Antibody Fv designs against a PH domain-containing protein from Leptospirillum sp. Group III

Target sequence: MDLVHVVFAVDGTVRKISACPPEMSAQDWFNILSRDTRERYEALSGGRGVFRLGTGELSSLQQKAEAAGSLPRTGREGSDG

Starting Fv (numbered sequentially along each chain, with H: and L: marking heavy and light residues and target residues left unprefixed): VH: EVQLQESGPSLVKPSQTLSLTCSVTGDSITSDIWSWIRKFPGNKLEYMGYIHDKDDTYYHPSLKSRISITRDTSKNQYYLQLNSVTTEDTATYYCASEFDLVWGAGTTVTVSS VL: DIVLTQSPATLSVTPGDSVSLSCRASQSITFMLHWYQQKSHESPRLLIKYDMIRASGIPSRFSGSGSGTDFTLSINSVETEDFGMYFCQQSYEYPFTFGGGTKLEIK

Folding the sequences together gives this model.
């Protein structure tokens, strides 16, 4: 199981999100996850949320996001805390 | 890497206000939820509250009448004030990042006459 | 408040033993359970976040399992540096709450 966690600003914009691909905005990364894995999302009180992803799903999404960006790959892989 | 360091007095007299500072490095104080937690003698832990974006705060109901958590974004610091302390407020106080689940080293405060 | 009950209070083991520490919640907290190690005079060290995800730099002998109300921290082949206090924390709802701890000590 891989996990992505997010903290929102009071206005609902993404303030911080884990495992964000290099050179991608936190908001764009959240939008990709919300579009492609929304059933995995759990909203939590205090402006928090989490996506609970299946094995390999996080890496697959990161690779797709990097390819779609048309930027040099930076090699950032895997989830972190 | 986010790092947190508590500072403040180690001894406070009953009825006074306990004031602590948390200095944050490696991250902006505007980007996370920042909390205060204390550990009593006997190892019981209590979540005291947090400060978030736009100075949004949460306080433990048992402390709500006497706790205040504030921040100074220009110094990248946030603060705990606990009014009207008693000997039951003797504890080790920690600041923590909720996103990274990282704690400061803690500062021990004794409330004694 | 969500009560977390840790058991046992103390585990006495010999290095090389495998152990399991229990944390039970008074209501479902889904997977929002974290495990910490704390040695004397040190900050808490995150071991496992969100039920089963090892924190960065944590050896693979540490693992978490469970869900809902019943959670287990497992240490496969305890090493001498593993002795100390272990506690669980829930982050499902405020106020966050903590278990009473399990002391892992040398037999």
């Amino acid at each position: 199981m891989d996990l992505v966690h997010v903290v929102f600003a009071v206005d609902g914009t993404v303030r911080k999100i884990s495992a964000c691909p290099p050179e991608m905005s936190a908001q764009d990364w959240f939008n990709i996850l919300s579009r492609d894995t929304r059933e995995r999302y759990e909203a939590l009180s205090g402006g928090r949320g989490v996506f609970r992803l299946g094995t390999g799903e996080l890496s697959s999404l990161q690779q797709k996001a990097e390819a779609a960006g048309s930027l040099p790959r930076t090699g950032r892989e895997g989830s972190d805390g | 890497e986010v790092q947190l360091q508590e500072s403040g007095p180690s001894l406070v007299k009953p009825s006074q206000t306990l004031s602590l500072t948390c200095s944050v490095t490696g991250d902006s104080i505007t980007s996370d939820i920042w909390s205060w937690i204390r550990k009593f003698p006997g190892n019981k832990l209590e979540y005291m509250g947090y400060i978030h974006d736009k100075d949004d705060t949460y306080y433990h109901p048992s402390l709500k009448s006497r706790i205040s958590i504030t921040r100074d974004t220009s110094k990248n610091q946030y603060y705990l004030q606990l009014n009207s302390v008693t000997t039951e407020d003797t504890a080790t106080y920690y600041c923590a990042s909720e996103f990274d689940l990282v704690w400061g080293a803690g500062t021990t405060v004794t409330v004694s006459s | 408040d969500i009560v977390l009950t840790q058991s046992p209070a103390t585990l006495s083991v010999t290095p090389g033993d495998s152990v399991s520490l229990s944390c039970r919640a008074s209501q479902s907290i889904t997977f929002m359970l974290h495990w910490y190690q704390q040695k004397s005079h040190e900050s808490p060290r995150l071991l496992i976040k969100y039920d089963m995800i090892r924190a960065s730099g944590i050896p693979s002998r540490f693992s978490g399992s469970g869900s809902g109300t019943d959670f287990t921290l497992s240490i496969n082949s305890v090493e001498t540096e593993d002795f100390g206090m272990y506690f669980c924390q829930q982050s499902y709802e405020y106020p966050f709450t903590f278990g009473g701890g399990t002391k892992l000590e040398i037999k």

All structures and outcomes here come from computational predictions assessed at the binding interface, not from measurements.

Design 1. Set against the starting Fv, the L:Y50I variant is predicted to bind far more weakly. The CDR-L2 tyrosine lies against target L3 and H5 and hydrogen bonds to H5. Isoleucine still touches both but cannot make that bond, and the hydrogen bond from L:Y94 to target R48 also disappears. A branched aliphatic group seems a poor substitute for the flat, polar-tipped ring. The starting Fv remains the running best.

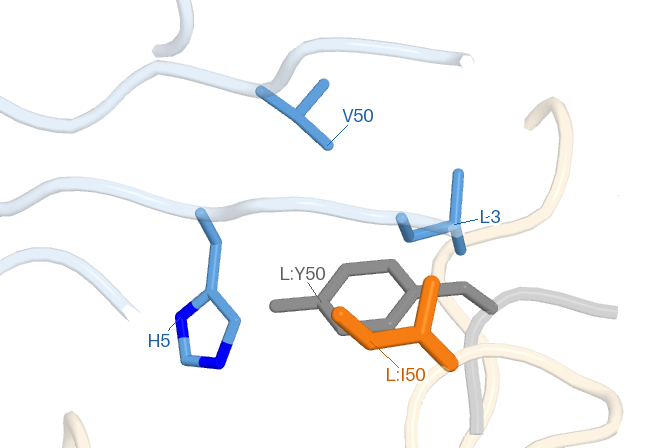
L:Y50I beside target L3, H5 and V50, with the old side chain in gray, the new one in orange and target residues in blue. These views use one predicted model apiece and draw its polar contacts as dashes; the text goes by what most predictions agree on, which may be fewer bonds.

Design 2. With H:D56A, predicted binding improves. The CDR-H2 aspartate only grazes target V10, and alanine has no consistent contact, while over in the light chain L:Y92 gains packing against target L44. Removing a carboxylate that has no partner on the target may lower the cost of shedding water beside a hydrophobic residue. This variant becomes the running best.

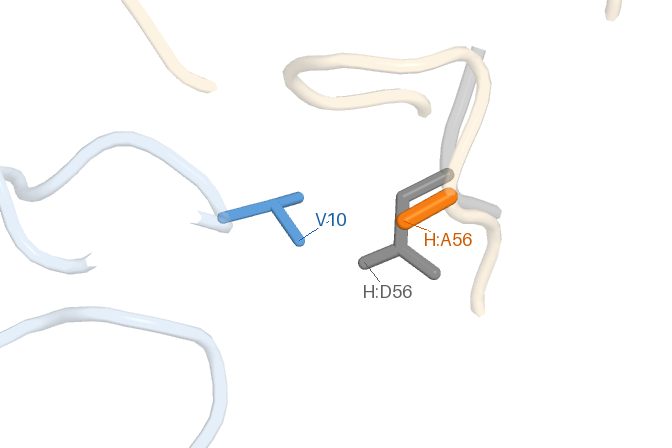
H:D56A near target V10.

Design 3. What H:D100I does to predicted binding, relative to the running best, is reduce it sharply. The CDR-H3 aspartate forms a salt bridge with target K16, and with isoleucine there the Fv cannot be placed reliably. A hydrocarbon side chain offers nothing to the lysine's positive charge, so losing the ion pair is the likely cause. H:D100 stays.

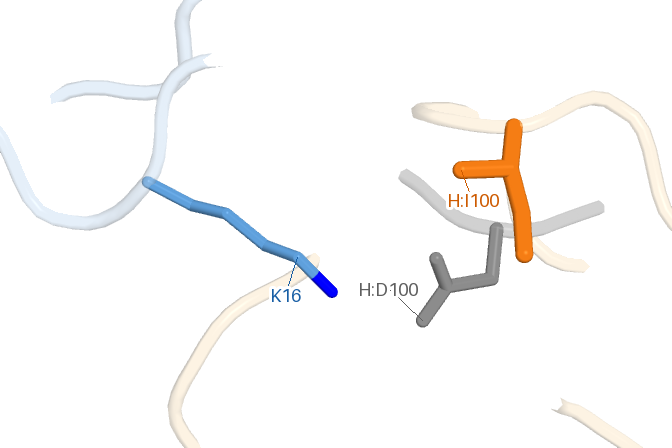
H:D100I with target K16.

Design 4. According to the prediction, H:F99W makes the binder much worse at holding the target. This CDR-H3 phenylalanine nestles among target H5, K16, I17 and S18. Tryptophan keeps those contacts and reaches V6 and V7 as well, but H:D100 loses its salt bridge to K16 and H:D53 loses its packing against target V10. The larger ring apparently fits only by disturbing its neighbours, so touching more of the target does not pay.

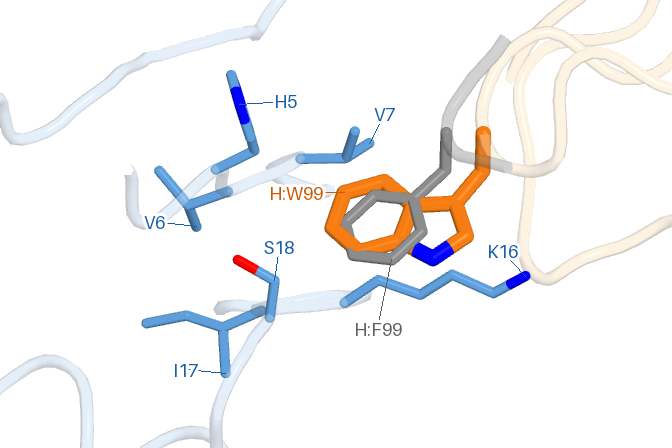
H:F99W among target H5, V6, V7, K16, I17 and S18.

Design 5. The H:F99R variant is expected to bind far more weakly than the running best. The phenyl ring's fit against target H5, K16, I17 and S18 gives way to a model with no dependable binding arrangement. Arginine would bring a flexible, positively charged chain into a partly hydrophobic site beside K16, which plausibly hurts both packing and electrostatics.

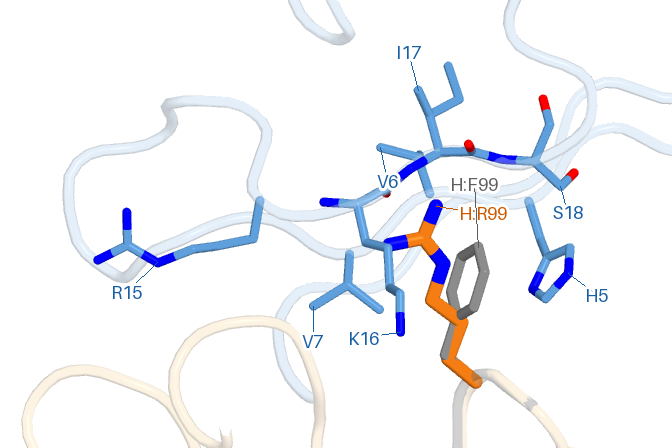
H:F99R, with the variant overlaid on the earlier design's pose, among target H5, V6, V7, R15, K16, I17 and S18.

Design 6. With H:F99Y, computed binding weakens severely. Tyrosine adds only a hydroxyl to the ring that sits between target H5 and the K16 to S18 stretch, yet the position of the Fv becomes uncertain. There are no trustworthy new contacts to inspect, but the site may lack either room or a hydrogen-bonding partner for that hydroxyl.

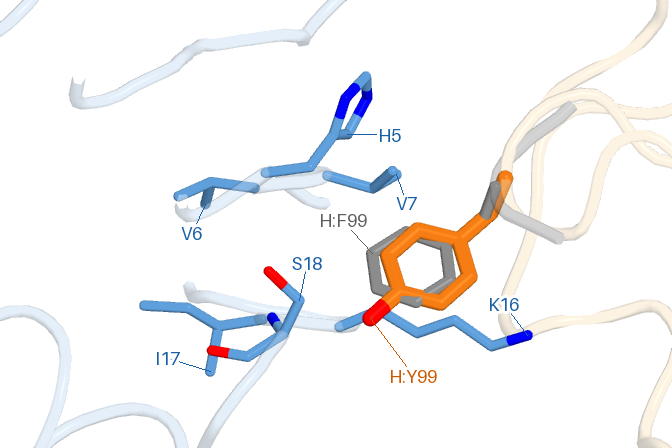
H:F99Y with target H5, V6, V7, K16, I17 and S18 around it.

Design 7. The effect of H:F99M on modelled binding is a steep drop from the running best. Methionine is hydrophobic and of broadly similar size, but the prediction settles on no clear complex to replace the ring's contacts with target H5, K16, I17 and S18. Together with the other replacements here, this suggests that the site selects for the size, flatness and nonpolar edge of a phenyl ring. H:F99 is kept.

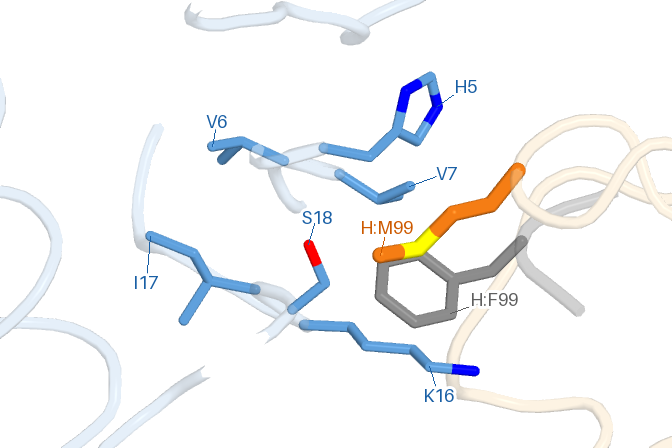
H:F99M alongside target H5, V6, V7, K16, I17 and S18.

Design 8. The prediction has L:S91R making the binder far worse at gripping the target. This CDR-L3 serine hydrogen bonds to target R48 through its backbone, and the arginine variant has no well-defined docking position. Any residue here retains those backbone atoms, so the trouble probably lies in the new side chain, which is long and carries the same charge as R48.

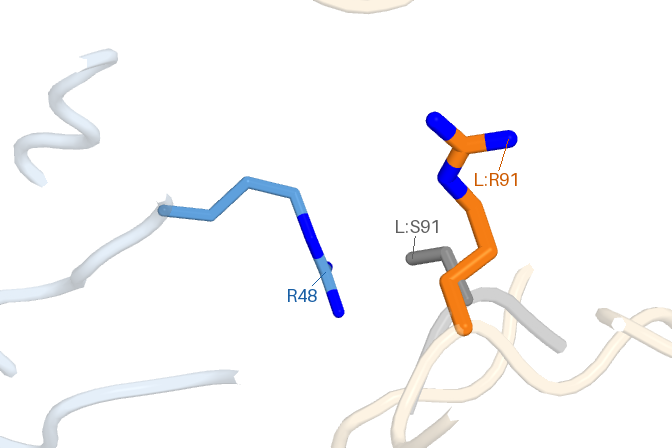
L:S91R next to target R48.

Design 9. Compared with the running best, the H:S31N variant is predicted to bind tighter. The CDR-H1 serine brushes target R15 and K16, and asparagine does the same while also coming lightly against V7. A somewhat longer neutral, polar side chain may suit this edge, although such faint contacts do not really explain the gain. The running best now carries H:D56A+H:S31N.

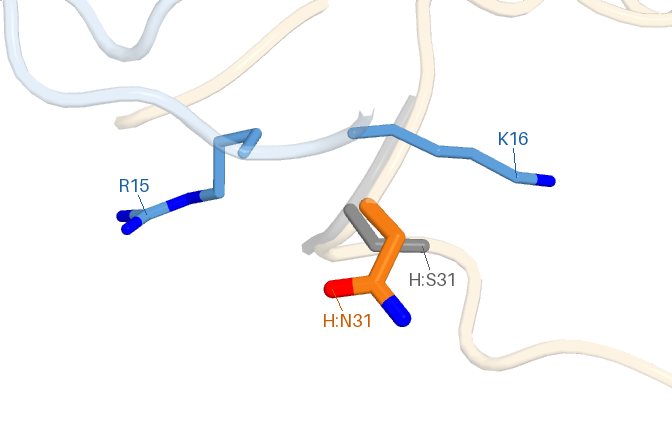
H:S31N near target R15 and K16.

Design 10. With H:D27S, predicted binding weakens. The CDR-H1 aspartate makes a salt bridge to target K16, whereas the shorter, uncharged serine only skims it. Along with the result at H:D100, this points to K16 favoring acidic partners. The penalty is milder here, perhaps because serine is still polar or because this pairing matters less. H:D27 stays.

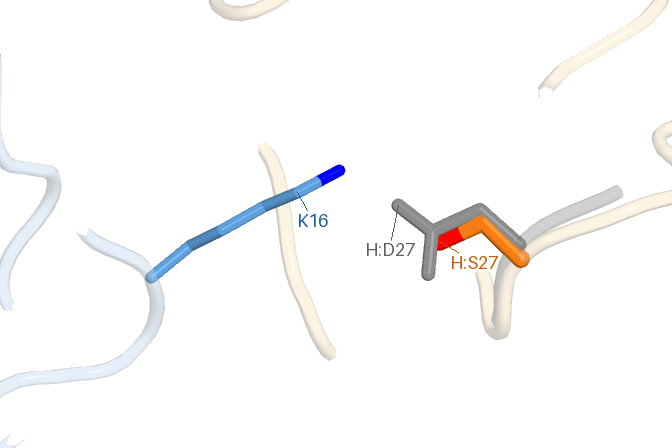
H:D27S with target K16.

Design 11. What H:H52F does to computed binding is cut it drastically. The CDR-H2 histidine hydrogen bonds to the backbone of target F8, which phenylalanine cannot do, and the new ring instead rests against target V7, R15 and K16. Next door, H:D53 gains packing with R15 but loses its contacts with target A9 and V10, including the hydrogen bond to the V10 backbone. The histidine's polar ring probably holds this loop in register along the target's main chain.

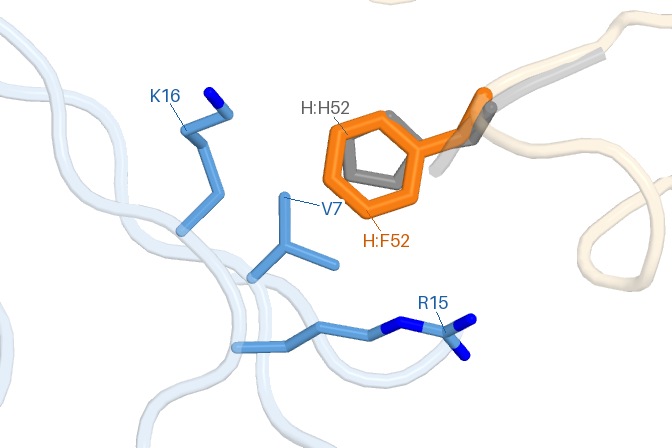
H:H52F with target V7, R15 and K16, showing the old binder overlaid on the new pose.

Design 12. According to the prediction, H:I33K leaves the binder much worse at holding the target. The CDR-H1 isoleucine sits against target V7 and R48, and with lysine no convincing bound arrangement emerges. Trading a branched hydrophobic group for a positive charge between a valine and an arginine likely sacrifices packing and adds repulsion.

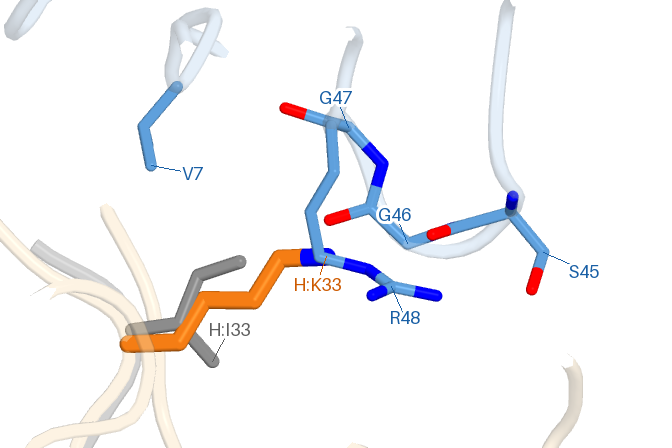
H:I33K, with the variant superimposed on the earlier design's pose, near target V7, S45, G46, G47 and R48.

Design 13. Against the running best, the H:I33V variant is modelled to bind far more weakly. Valine is just one carbon smaller than isoleucine, but it loses target R48 and only glances off V7. H:D53 gives up its packing and backbone hydrogen bond with target V10, and L:M32 loses target V50, while L:I53 picks up target L3. With no charge involved this time, the isoleucine's reach itself appears to help seat the Fv. H:I33 is retained.

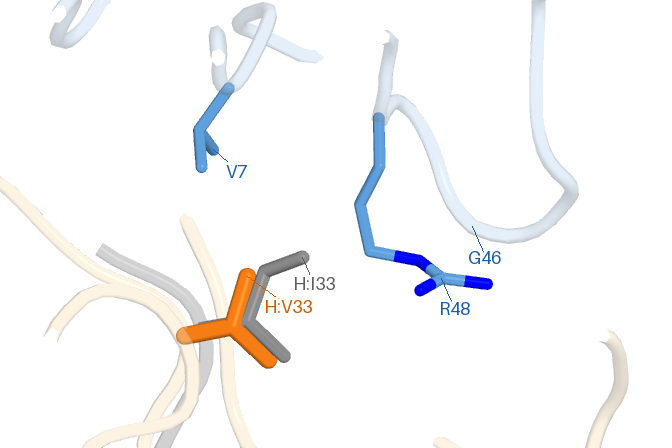
H:I33V near target V7, G46 and R48.

Design 14. With L:Y50L, expected binding falls steeply. In the running best the tyrosine lies against target L3 and H5, and the leucine variant cannot be positioned with any certainty. Both aliphatic replacements fare badly, and this one does so even though the tyrosine's hydrogen bond to H5 is no longer seen in the running best. That suggests the aromatic ring matters in its own right.

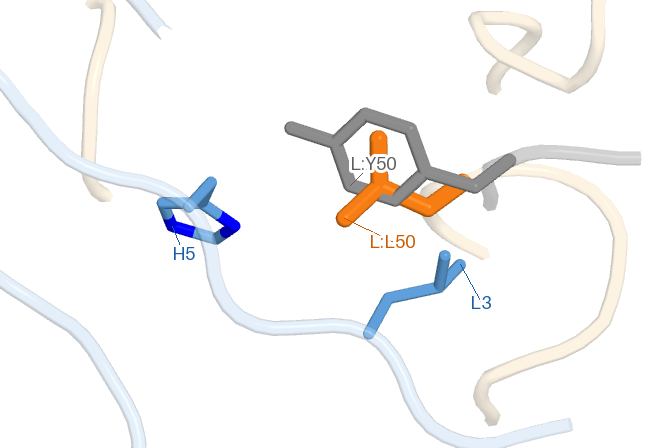
L:Y50L beside target L3 and H5.

Design 15. What L:I53L does to predicted binding, relative to the running best, is essentially nothing. The CDR-L2 isoleucine touches target M1, and leucine touches both M1 and target L3. The two side chains have the same size and similar hydrophobicity, and this spot by the target's N-terminus seems indifferent to their branching. The replacement is not carried forward.

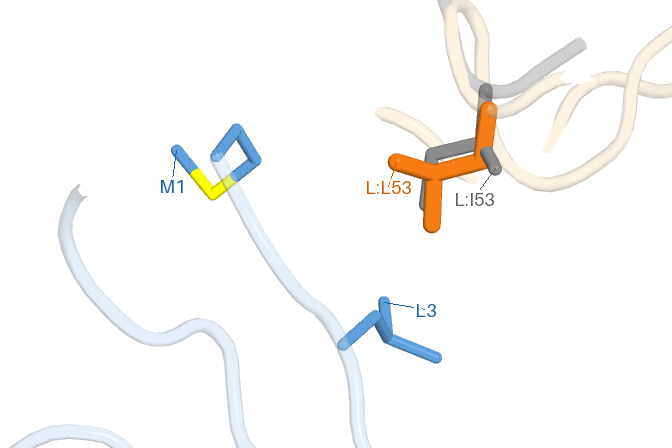
L:I53L with target M1 and L3.

Design 16. By the prediction, L:M52S makes the binder no better or worse at holding the target. The CDR-L2 methionine leans on target M1, while serine makes no lasting contact. Chain ends are often mobile, which may be why packing against this one is worth so little. The running best keeps its methionine.

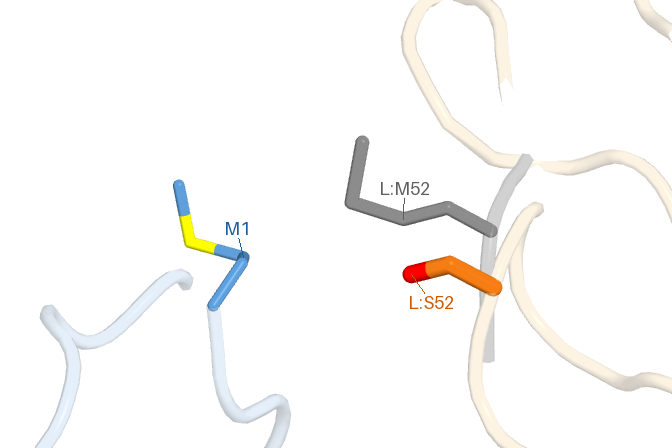
L:M52S near target M1.

Design 17. The L:S91N variant and the running best are predicted to bind about the same. Asparagine preserves the serine's backbone hydrogen bond to target R48. Read alongside L:S91R, this suggests that the position accepts a compact, neutral side chain as long as the backbone can still meet R48. The running best is unchanged.

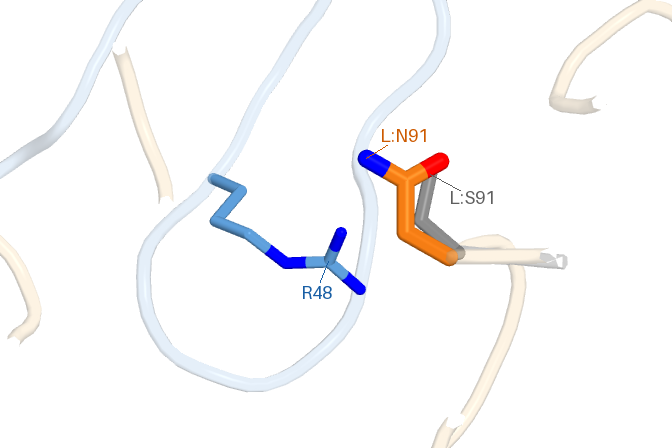
L:S91N next to target R48.

The best design overall carries H:D56A+H:S31N and is predicted to bind better than the starting Fv, with moderate confidence in its modelled interface.

Final sequence: VH: EVQLQESGPSLVKPSQTLSLTCSVTGDSITNDIWSWIRKFPGNKLEYMGYIHDKDATYYHPSLKSRISITRDTSKNQYYLQLNSVTTEDTATYYCASEFDLVWGAGTTVTVSS VL: DIVLTQSPATLSVTPGDSVSLSCRASQSITFMLHWYQQKSHESPRLLIKYDMIRASGIPSRFSGSGSGTDFTLSINSVETEDFGMYFCQQSYEYPFTFGGGTKLEIK

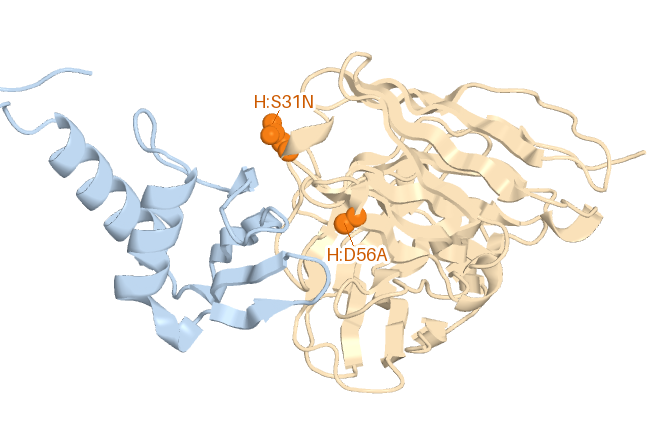
The whole final complex, with the target in pale blue, the binder in pale orange and the side chains that differ from the start as orange spheres.

For this target, the predictions favor closely fitted nonpolar and aromatic side chains across the strands: phenylalanine at H:99 against target H5, V7 and K16 to S18, isoleucine at H:33 against V7 and R48, and tyrosine at L:50 against L3 and H5. They also favor aspartates at H:100 and H:27 to pair with target K16, and histidine at H:52 to bond with the F8 backbone. H:D53 bonds to the V10 backbone and pairs with R15, and L:Y92, L:Y94 and L:F96 gather around R48, though these residues are never replaced, so their importance is only inferred.

The predicted gains come at lightly engaged positions, with alanine at H:56 and asparagine at H:31. L:91 takes serine or asparagine, and L:52 and L:53, by target M1, tolerate the replacements tried. The predictions argue against placing positive charge near target K16 or R48, removing the acidic partners of K16, or giving up a backbone hydrogen bond for extra hydrophobic contact. They also disfavor reshaping the closely fitted side chains, where even one added hydroxyl or one missing carbon is costly.